The problem at this site is one of mixed chemistry. The target offers a greasy surface built from L17, L18, F28, L31, V66, L67 and Y69, but an acidic residue, D70, sits beside it, and the polar end of a helix, around Q74, lies close by. A binder has to cover the nonpolar part with nonpolar side chains while still giving the charged and polar groups suitable partners.

The target is an excisionase from Pseudomonadota. Excisionases are small DNA-binding proteins that help mobile DNA leave a host chromosome. The binder is a nanobody, which meets its target mainly through three loops, CDR1, CDR2 and CDR3. Residues are numbered sequentially along each chain as shown.

Target sequence: MKNDYSIKNEVPAQSTLLSTRYVRLKLFSELTGYSVKALQRKIEDGIWREGQEYLRGPDGRILVDVLGYDKWVQS

Starting binder sequence: QVQLVESGGGSVQAGGSLRLSCAASGNTSSIQRMGWFRQGPGKEREGVASILLIVDSTYYTDSVKGRFTISQDNAKNTIYLQMNSLKPEDTAMYFCAGAKRIGFRWDDEGKYDYWGRGTQVTVSS

This is the structural model for those sequences.
């Protein structure tokens, strides 16, 4: 099931793996095996910096930047 | 369960090119990182290249930078290794590998969950 028009495309069919660069802490916990609390500690302790490994939205929510995180791990 | 199948290996003269493919089947949505490892005669298996699929982030061992390119075709659940300017020291069995998790060094083979059977690349001088 594919979107076919010049307006824009998206999404779905069911077996489609959606890729996203920014993820909530809960999903990131599942992807890494670290607990949410362990991840929050990295932010609280300044190990991760806003704009590098995560972003904070206007409402205060944390989104982990998977690209920034992976660059940090591979550095 | 996931199955990885490599293809595209063969024999080539030094300076030549080959393109390896690795097709993934099964529960492929669980795979977050894929990579290529190689084992030359009498040597330990080593990382060659890796791609973090969701952000298309790539890494290479130093000896292949500028000559090899890893890429993906998400619609086909396939990654590729374009190998240019091949040298005799690139001779090895090449293995595709996949991992369910992230957050580890791309070349740490112990962190990969799925492995292909390998495809042979032989580069003659």
């Amino acid at each position: 099931m594919k979107n076919d028009y010049s307006i824009k495309n998206e999404v779905p069919a069911q077996s489609t793996l959606l890729s996203t660069r920014y993820v909530r802490l809960k999903l990131f916990s599942e992807l890494t095996g670290y607990s949410v609390k362990a991840l929050q500690r990295k932010i609280e302790d300044g190990i991760w910096r806003e704009g590098q490994e995560y972003l904070r939205g206007p409402d205060g929510r944390i989104l982990v930047d998977v690209l920034g995180y992976d660059k940090w791990v591979q550095s | 369960q996931v199955q990885l199948v490599e293809s595209g290996g063969g024999s080539v003269q030094a300076g030549g090119s080959l393109r390896l493919s690795c097709a993934a089947s099964g529960n492929t949505s669980s795979i977050q990182r894929m990579g290529w490892f190689r084992q030359g005669p009498g040597k330990e298996r080593e990382g060659v290249a890796s791609i973090l699929l969701i952000v298309d982030s790539t890494y290479y061992t130093d000896s292949v930078k500028g000559r090899f390119t890893i890429s993906q075709d998400n619609a086909k659940n396939t990654i590729y290794l374009q190998m240019n300017s091949l040298k005799p020291e690139d001779t090895a069995m090449y293995f595709c590998a996949g991992a369910k998790r992230i957050g580890f060094r791309w070349d740490d083979e112990g962190k990969y969950d799925y492995w292909g059977r390998g495809t042979q690349v032989t580069v003659s001088s």

All structures and contacts here are computed models, and whether a substitution strengthens, weakens or preserves binding is likewise a computed judgment, not a measurement.

In the starting model, binder R33 in CDR1 forms a salt bridge with target D70, and binder Y59 in CDR2 hydrogen-bonds to the same residue. Binder V55 in CDR2 lies against target R21, V66 and L67. In CDR3, binder I102 covers target F28, L31 and T32, while binder F104, R105 and W106 all hydrogen-bond to target Q74.

Does the L53→R, R101→L, F104→G variant, with one substitution in CDR2 and two in CDR3, lose affinity for the target?

Result: No, it is predicted to gain affinity, and all three substitutions carry forward. Binder L53 has no steady contact, and R53 only grazes target L17. Binder R101 brushes past target E30, L31, T32 and G33, whereas L101 settles against L31 and T32. Binder F104 contributes a backbone hydrogen bond to target Q74; G104 keeps it and adds another to Y69. Binder S57 also gains a hydrogen bond to target D70. A nonpolar side chain at 101 probably suits target L31 better than a charged one, but the three changes arrive together and none can be credited alone.

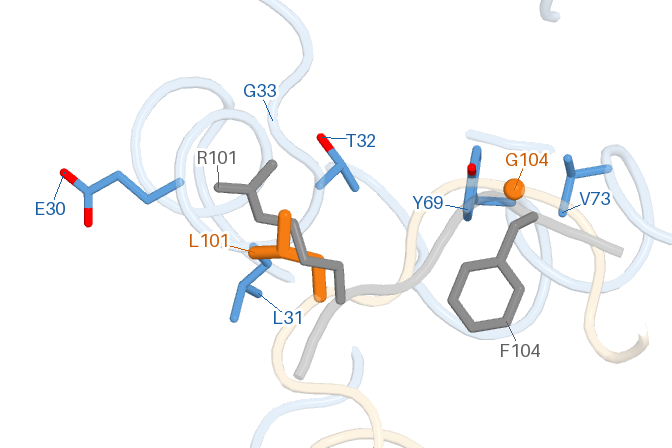
Close-up of R101→L and F104→G near target E30, L31, T32, G33, Y69 and V73, with old side chains gray, new ones orange and target residues blue. Each close-up shows one of several predicted models, with close polar atoms joined by dashes; the discussion ignores those that don't recur across predictions.

Is I54→M with Y59→T, both in CDR2, expected to be affinity-enhancing or affinity-reducing?

Result: Expected to be enhancing, so both join the best design so far. Binder I54 touches only target L17, while M54 reaches L18, T20, L31 and V66. Binder Y59 gives up its hydrogen bond to target D70 and its contact with Q74, which T59 merely grazes. Elsewhere, binder R53 now rests on target L17, and L101 loses L31 but keeps T32. The likely gain is the longer, flexible methionine spreading over more nonpolar surface, though the pair is not separated here.

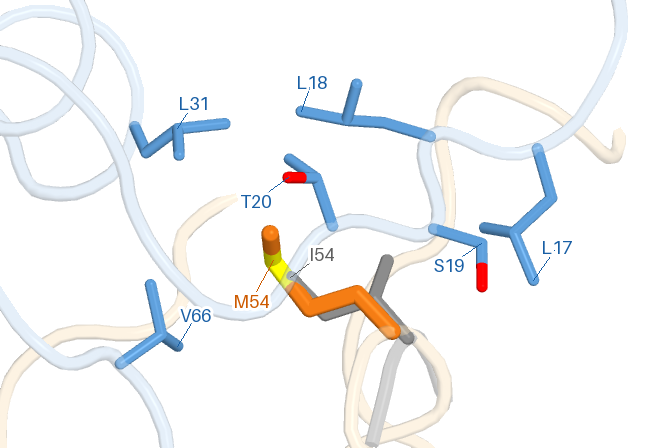
Close-up of I54→M beside target L17, L18, S19, T20, L31 and V66.

What would you expect if T59→Y in CDR2 and L101→K in CDR3 were applied to the best design so far and then tested against the target?

Result: Expect much weaker binding, according to the prediction; neither substitution is kept. Binder Y59 regains its hydrogen bond to target D70 and its contact with Q74. Binder K101 stays against target T32, and its side chain hydrogen-bonds to the backbone of E30. Yet binder R105 loses side-chain hydrogen bonds to the backbone of target V73 and S75. The new polar contacts evidently do not compensate in the model, perhaps because a charged lysine fits poorly beside nonpolar L31. Which substitution does more harm is unresolved.

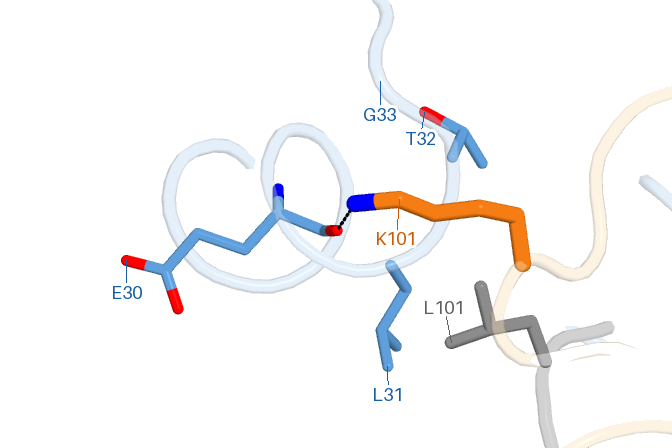
Close-up of L101→K with target E30, L31, T32 and G33.

Is the L101→M, I102→S, G103→S variant, changed at three neighboring CDR3 positions, a stronger binder?

Result: No, it is predicted to be a much weaker binder, and the best design so far stands. Binder M101 keeps the contact with target T32. Binder S102 keeps the backbone-to-backbone hydrogen bond with target L31 but loses the side-chain contact that I102 makes with L31 and T32. Binder S103 gains contact with target T32 and Y34, plus a side-chain hydrogen bond to the T32 backbone, and binder Q32 now meets L31. A plausible reason for the drop is that small, polar serine cannot replace isoleucine's greasy cover, but the three changes remain entangled.

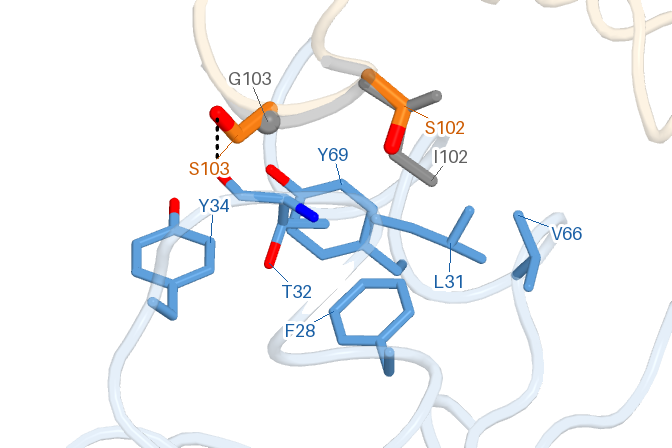
Close-up of I102→S and G103→S around target F28, L31, T32, Y34, V66 and Y69.

True or false: G103→T, a single CDR3 substitution, would cost the binder some of its binding to the target.

Result: True, binding is predicted to be lost, and G103 stays. Binder G103 only skims target T32, Y34 and Y69. T103 sits firmly against T32 and Y34, and its side chain hydrogen-bonds to the T32 backbone. Binder I102 also gains contact with target Y69, including a backbone hydrogen bond. These contacts do not explain the loss, since they mostly increase. One possibility is that there is little room for a side chain here.

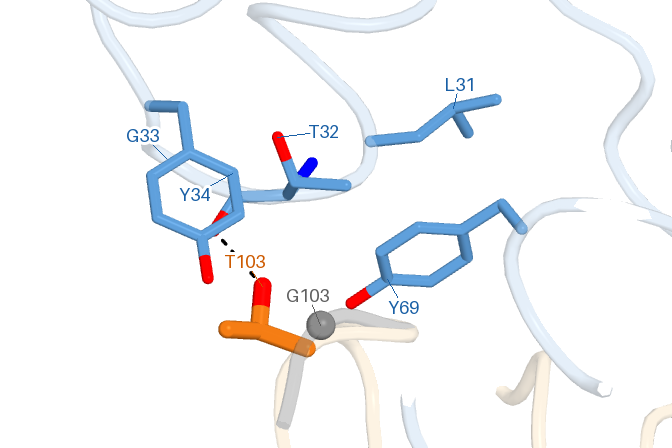
Close-up of G103→T with target L31, T32, G33, Y34 and Y69.

Does the R105→Q variant, altered only in CDR3, lose affinity for the target?

Result: Yes, affinity is predicted to be lost, so R105 is retained. The side chain of binder R105 hydrogen-bonds to the backbone of target V73, Q74 and S75 and also lies against Q74. Q105 keeps only the bond to the V73 backbone. Glutamine is polar but shorter and uncharged, which probably leaves it less able to serve this cluster of backbone groups.

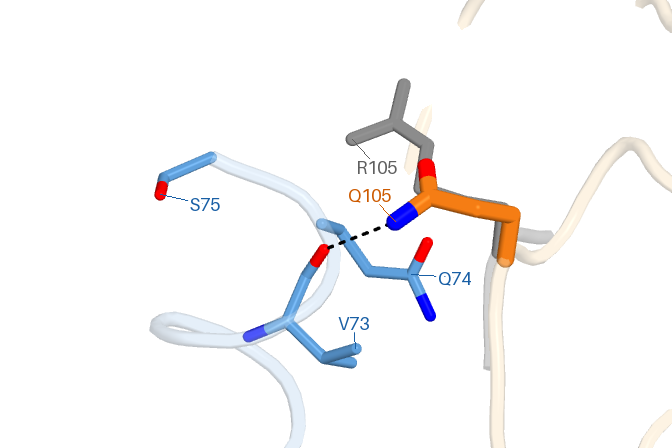
Close-up of R105→Q with target V73, Q74 and S75.

Is the combination of N27→Y in CDR1 with G103→A and G104→S in CDR3 expected to be affinity-enhancing or affinity-reducing?

Result: Expected to be reducing; none of the three is adopted. Position 27 has no steady target contact before or after. Binder A103 gains contact with target T32 and Y34 and a backbone hydrogen bond to Y69. Binder S104 keeps its backbone bond to target Q74 but loses the one to Y69, and binder I102 picks up F28. The gains and losses look nearly balanced, so the contacts do not clearly explain the decline, and no single substitution can be blamed.

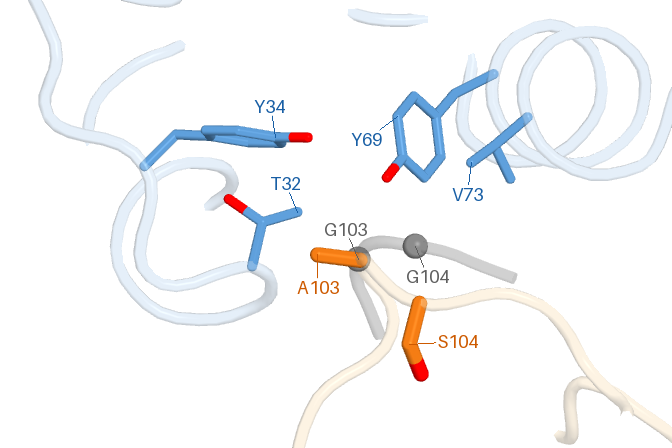
Close-up of G103→A and G104→S near target T32, Y34, Y69 and V73.

What would you expect if G26→D in CDR1 and L52→H in CDR2 were applied to the best design so far and then tested against the target?

Result: Expect much weaker binding, by the model's reckoning, and both substitutions are dropped. Binder position 26 makes no steady contact either way. Binder H52 still lies against target D70, as L52 does. The one recorded loss is the hydrogen bond between binder S57 and target D70. That may contribute, but it seems a small change for so large a drop, and much of the effect remains unexplained.

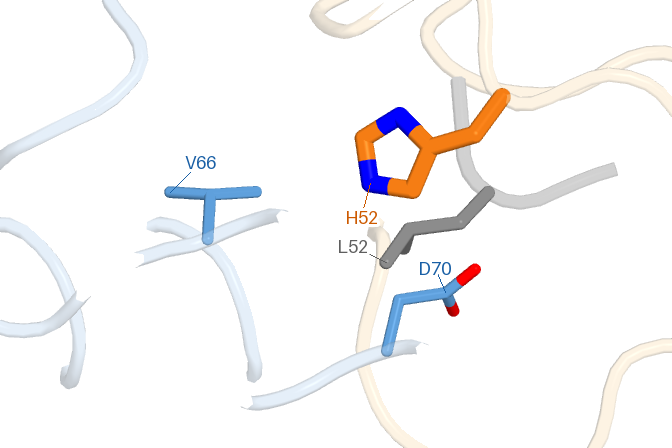
Close-up of L52→H beside target V66 and D70.

Is the R105→S variant, again a single change in CDR3, a stronger binder?

Result: No, it is predicted to be a weaker binder, and R105 remains in place. Binder S105 loses all three side-chain hydrogen bonds to the backbone of target V73, Q74 and S75 and only skims Q74. Serine is polar, but it is probably too short to replace what arginine does here.

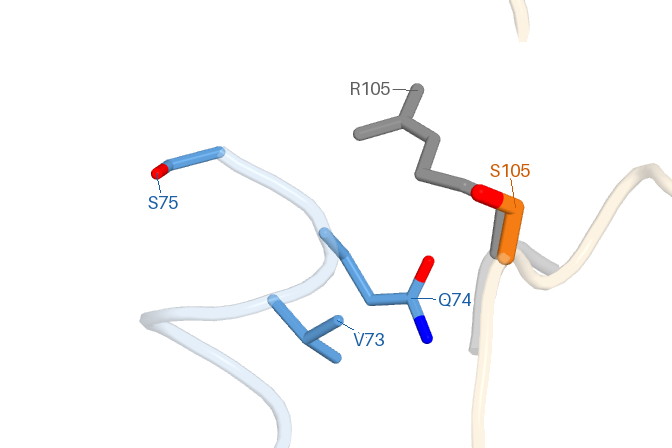
Close-up of R105→S with target V73, Q74 and S75.

True or false: V55→W in CDR2 would cost the binder some of its binding to the target.

Result: True, and the predicted loss is large; V55 stays. Binder V55 fits against target R21, V66 and L67. W55 keeps V66 and L67, adds L31 and hydrogen-bonds to the T20 backbone, but loses R21. The whole binder also shifts in the model: binder R53 comes away from target L17, and M54 from T20 and L31, although W106 gains a hydrogen bond to Q74. The likely reason is size, with the bulky tryptophan displacing neighbors that were already well placed.

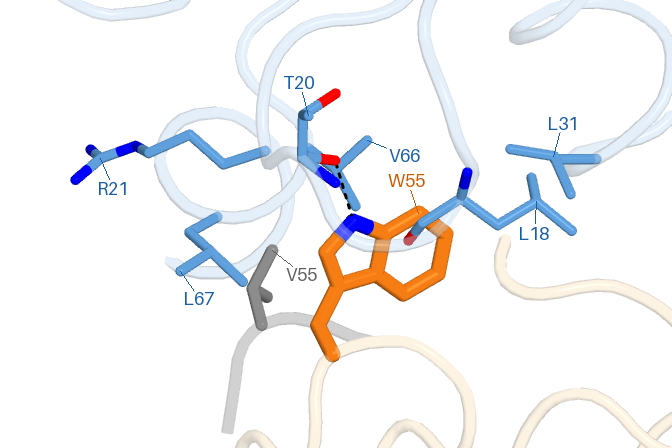
Close-up of V55→W with target L18, T20, R21, L31, V66 and L67.

Does the S29→R, I102→Y, G104→S variant, with one substitution in CDR1 and two in CDR3, lose affinity for the target?

Result: Yes, affinity is predicted to be lost, and the best design so far is unchanged. Binder Y102 covers more than I102 does: target F28, L31, T32, V66 and Y69, with an added backbone hydrogen bond to Y69. Binder L101 regains L31, and G103 gains a backbone bond to Y34. Against that, R29 loses the contact S29 makes with target L17, S104 loses its backbone bond to Y69, R53 leaves L17, and M54 leaves L31 and V66. The losses around CDR1 and CDR2 may outweigh the gains in CDR3, but this variant cannot say how Y102 would fare alone.

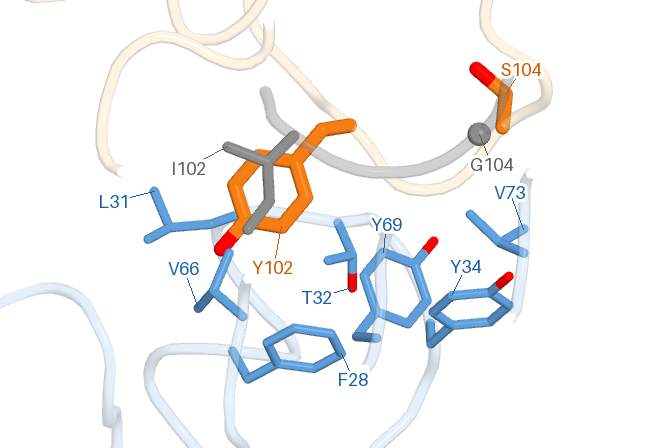
Close-up of I102→Y and G104→S around target F28, L31, T32, Y34, V66, Y69 and V73.

Is Q32→L, a lone CDR1 substitution, expected to be affinity-enhancing or affinity-reducing?

Result: Expected to be enhancing, and L32 becomes part of the best design so far. The contacts change little: binder Q32 grazes target L17 and L18, L32 grazes L17 and L31, and binder M54 loses T20. They do not account for the gain by themselves. A reasonable inference is that a nonpolar side chain is more at home than a polar amide near these target leucines.

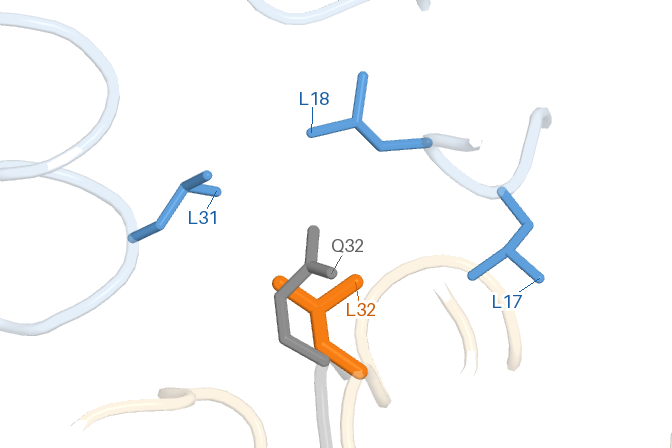
Close-up of Q32→L with target L17, L18 and L31.

What would you expect if I102→S, in CDR3, were applied on its own to the best design so far and then tested against the target?

Result: Expect much weaker binding, the prediction says, so I102 is kept. Binder I102 lies against target L31 and T32 and shares a backbone-to-backbone hydrogen bond with L31. S102 loses all of this and only brushes Y69, while binder G104 loses its backbone bond to target Y34. Serine is probably too small and too polar to cover this greasy surface. Because the substitution stands alone, it also shows that serine at 102 is enough to bring a large predicted loss.

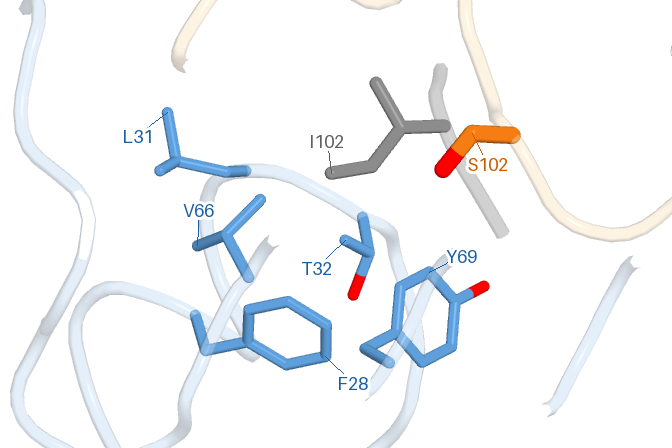
Close-up of I102→S with target F28, L31, T32, V66 and Y69.

Is the G104→K variant, changed only in CDR3, a stronger binder?

Result: No, it is predicted to be a weaker binder, and G104 stays. The backbone of binder G104 hydrogen-bonds to target Y34, Y69 and Q74; K104 keeps only the bond to Q74. Binder L32 now settles against target L31, and G103 gains a backbone bond to Y69, but these do not make up the difference. The long, charged lysine probably disturbs a place where the backbone does the work.

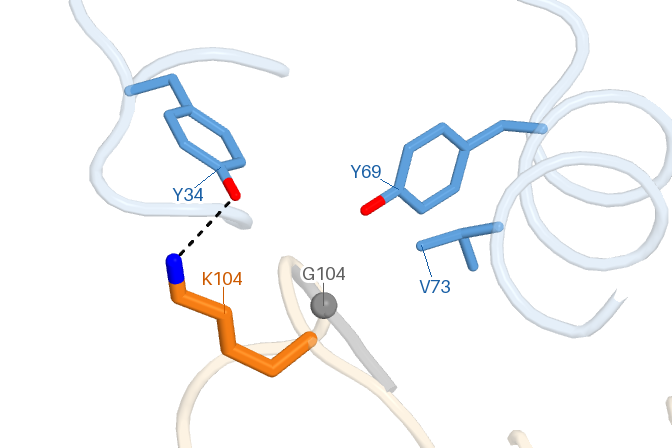
Close-up of G104→K near target Y34, Y69 and V73.

True or false: L101→F together with R105→P, both in CDR3, would cost the binder some of its binding to the target.

Result: True, binding is predicted to be lost, and neither substitution goes forward. Binder F101 gains target L31 but gives up T32. Binder P105 loses the three side-chain hydrogen bonds to the backbone of target V73, Q74 and S75 and only skims Q74. Proline's nonpolar side chain cannot form those bonds, which probably accounts for part of the loss; the share due to F101 is unknown.

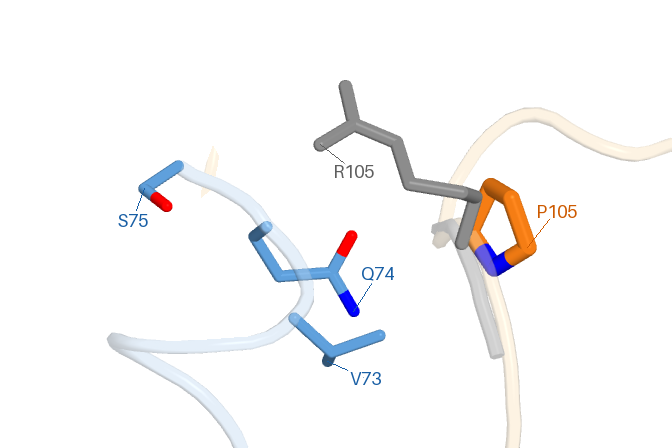
Close-up of R105→P with target V73, Q74 and S75.

Does the variant combining L32→M in CDR1 with G103→K in CDR3 lose affinity for the target?

Result: Yes, a large loss of affinity is predicted, and both original residues stay. Binder M32 rests on target L17 but no longer meets L31. Binder K103 lies against target T32 and Y34, and M54 regains T20. Meanwhile binder S57 loses its contact with target D70, and G104 loses its backbone bond to Y34. A long, charged side chain may be hard to accommodate at 103, but the pair leaves each substitution's share open.

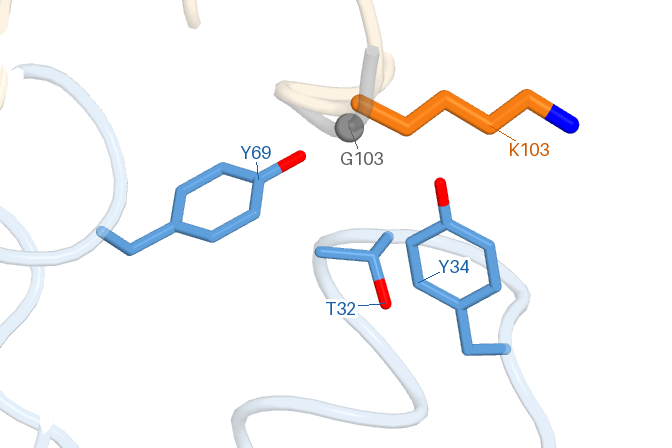
Close-up of G103→K with target T32, Y34 and Y69.

Is S29→H in CDR1, joined by R53→I in CDR2 and R105→Q in CDR3, expected to be affinity-enhancing or affinity-reducing?

Result: Expected to be strongly reducing, so the best design so far is untouched. Binder H29 loses the contact S29 makes with target S15 and T16. Binder I53 leaves target L17 and only grazes N3. Binder Q105 again keeps just the side-chain bond to the V73 backbone. The binder shifts in the model, and M54 trades target L18 for T20. R105→Q is predicted to be harmful alone, so it probably contributes here, but the other two shares cannot be separated.

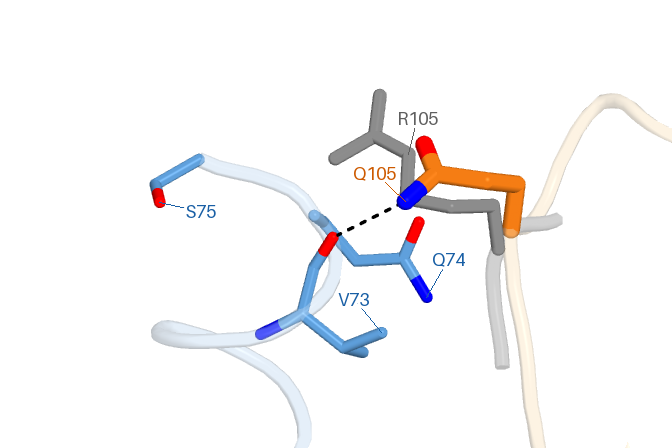
Close-up of R105→Q with target V73, Q74 and S75, from the variant that also carries S29→H and R53→I.

What would you expect if M54→I, which restores the starting residue in CDR2, were applied to the best design so far and then tested against the target?

Result: Expect weaker binding, likely, and M54 stays. Binder M54 spans target L18, L31 and V66, whereas I54 holds only V66. Binder S29 also loses its contact with target S15. Isoleucine is just as greasy but shorter, so reach probably matters here as well as polarity.

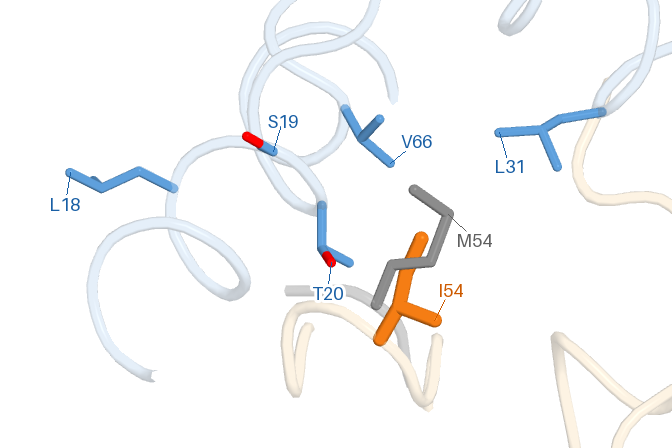
Close-up of M54→I with target L18, S19, T20, L31 and V66.

Is the I102→F variant, a single CDR3 substitution, a stronger binder?

Result: Yes, it is predicted to be stronger, and F102 is carried forward. Binder F102 keeps the backbone-to-backbone hydrogen bond with target L31 and the contacts with L31 and T32, then adds F28, V66 and Y69. Around it, binder L32 settles against target L31, M54 regains T20, and G103 forms a backbone-to-backbone hydrogen bond with T32. The larger aromatic ring probably covers more of the nonpolar surface than isoleucine can.

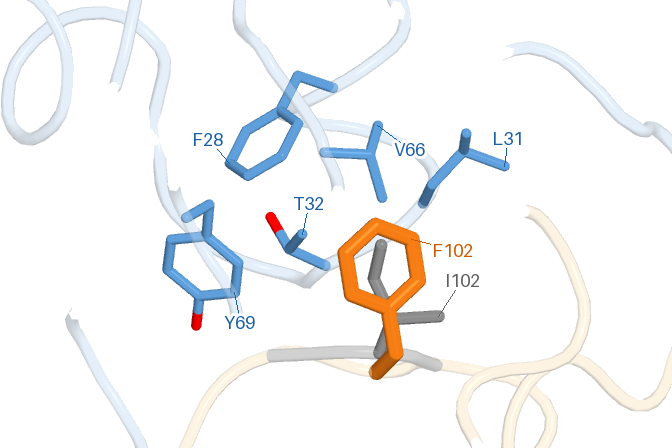
Close-up of I102→F with target F28, L31, T32, V66 and Y69.

This last variant is the best design overall. It carries Q32→L, L53→R, I54→M, Y59→T, R101→L, I102→F and F104→G, and its predicted improvement over the starting binder is large.

Final binder sequence: QVQLVESGGGSVQAGGSLRLSCAASGNTSSILRMGWFRQGPGKEREGVASILRMVDSTTYTDSVKGRFTISQDNAKNTIYLQMNSLKPEDTAMYFCAGAKLFGGRWDDEGKYDYWGRGTQVTVSS

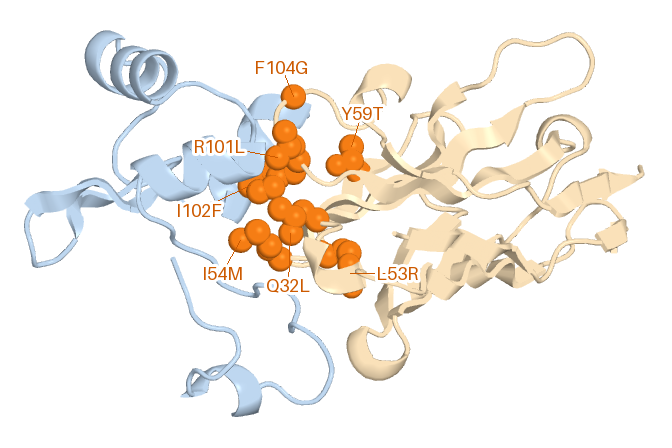
The whole final complex, with the target pale blue, the binder pale orange and the side chains that differ from the start shown as orange spheres.

What does this target want from a binder? The predictions favor a nonpolar center with polar contacts around it. Binder position 102 wants a large greasy side chain: phenylalanine improves on isoleucine, and serine is costly. Tyrosine there is tried only alongside other changes, so it remains an open question. Position 54 favors methionine, whose reach isoleucine lacks, and position 32 favors leucine over glutamine. Position 55 suits compact valine and not bulky tryptophan. At 101, leucine looks suitable beside target L31 and T32, but every test there comes with other substitutions.

The polar contacts matter too. Binder R105 should stay, since its side chain holds the backbone of target V73, Q74 and S75, and both glutamine and serine are predicted to be worse when tried alone. Binder R33 keeps its salt bridge with target D70 throughout and is never varied, so it is sensible to leave it alone. Y59, by contrast, can be replaced by threonine in an improved design despite losing a hydrogen bond to D70.

Glycine is favored at binder positions 103 and 104. Threonine at 103 and lysine at 104 are each predicted to weaken binding alone, and the other replacements tried there fall short in combinations. The main things to avoid are small polar residues at 102, added side chains at 103 and 104, and the loss of arginine at 105. Nor is a longer list of contacts a reliable guide: T103 gains several and is still predicted to bind less well.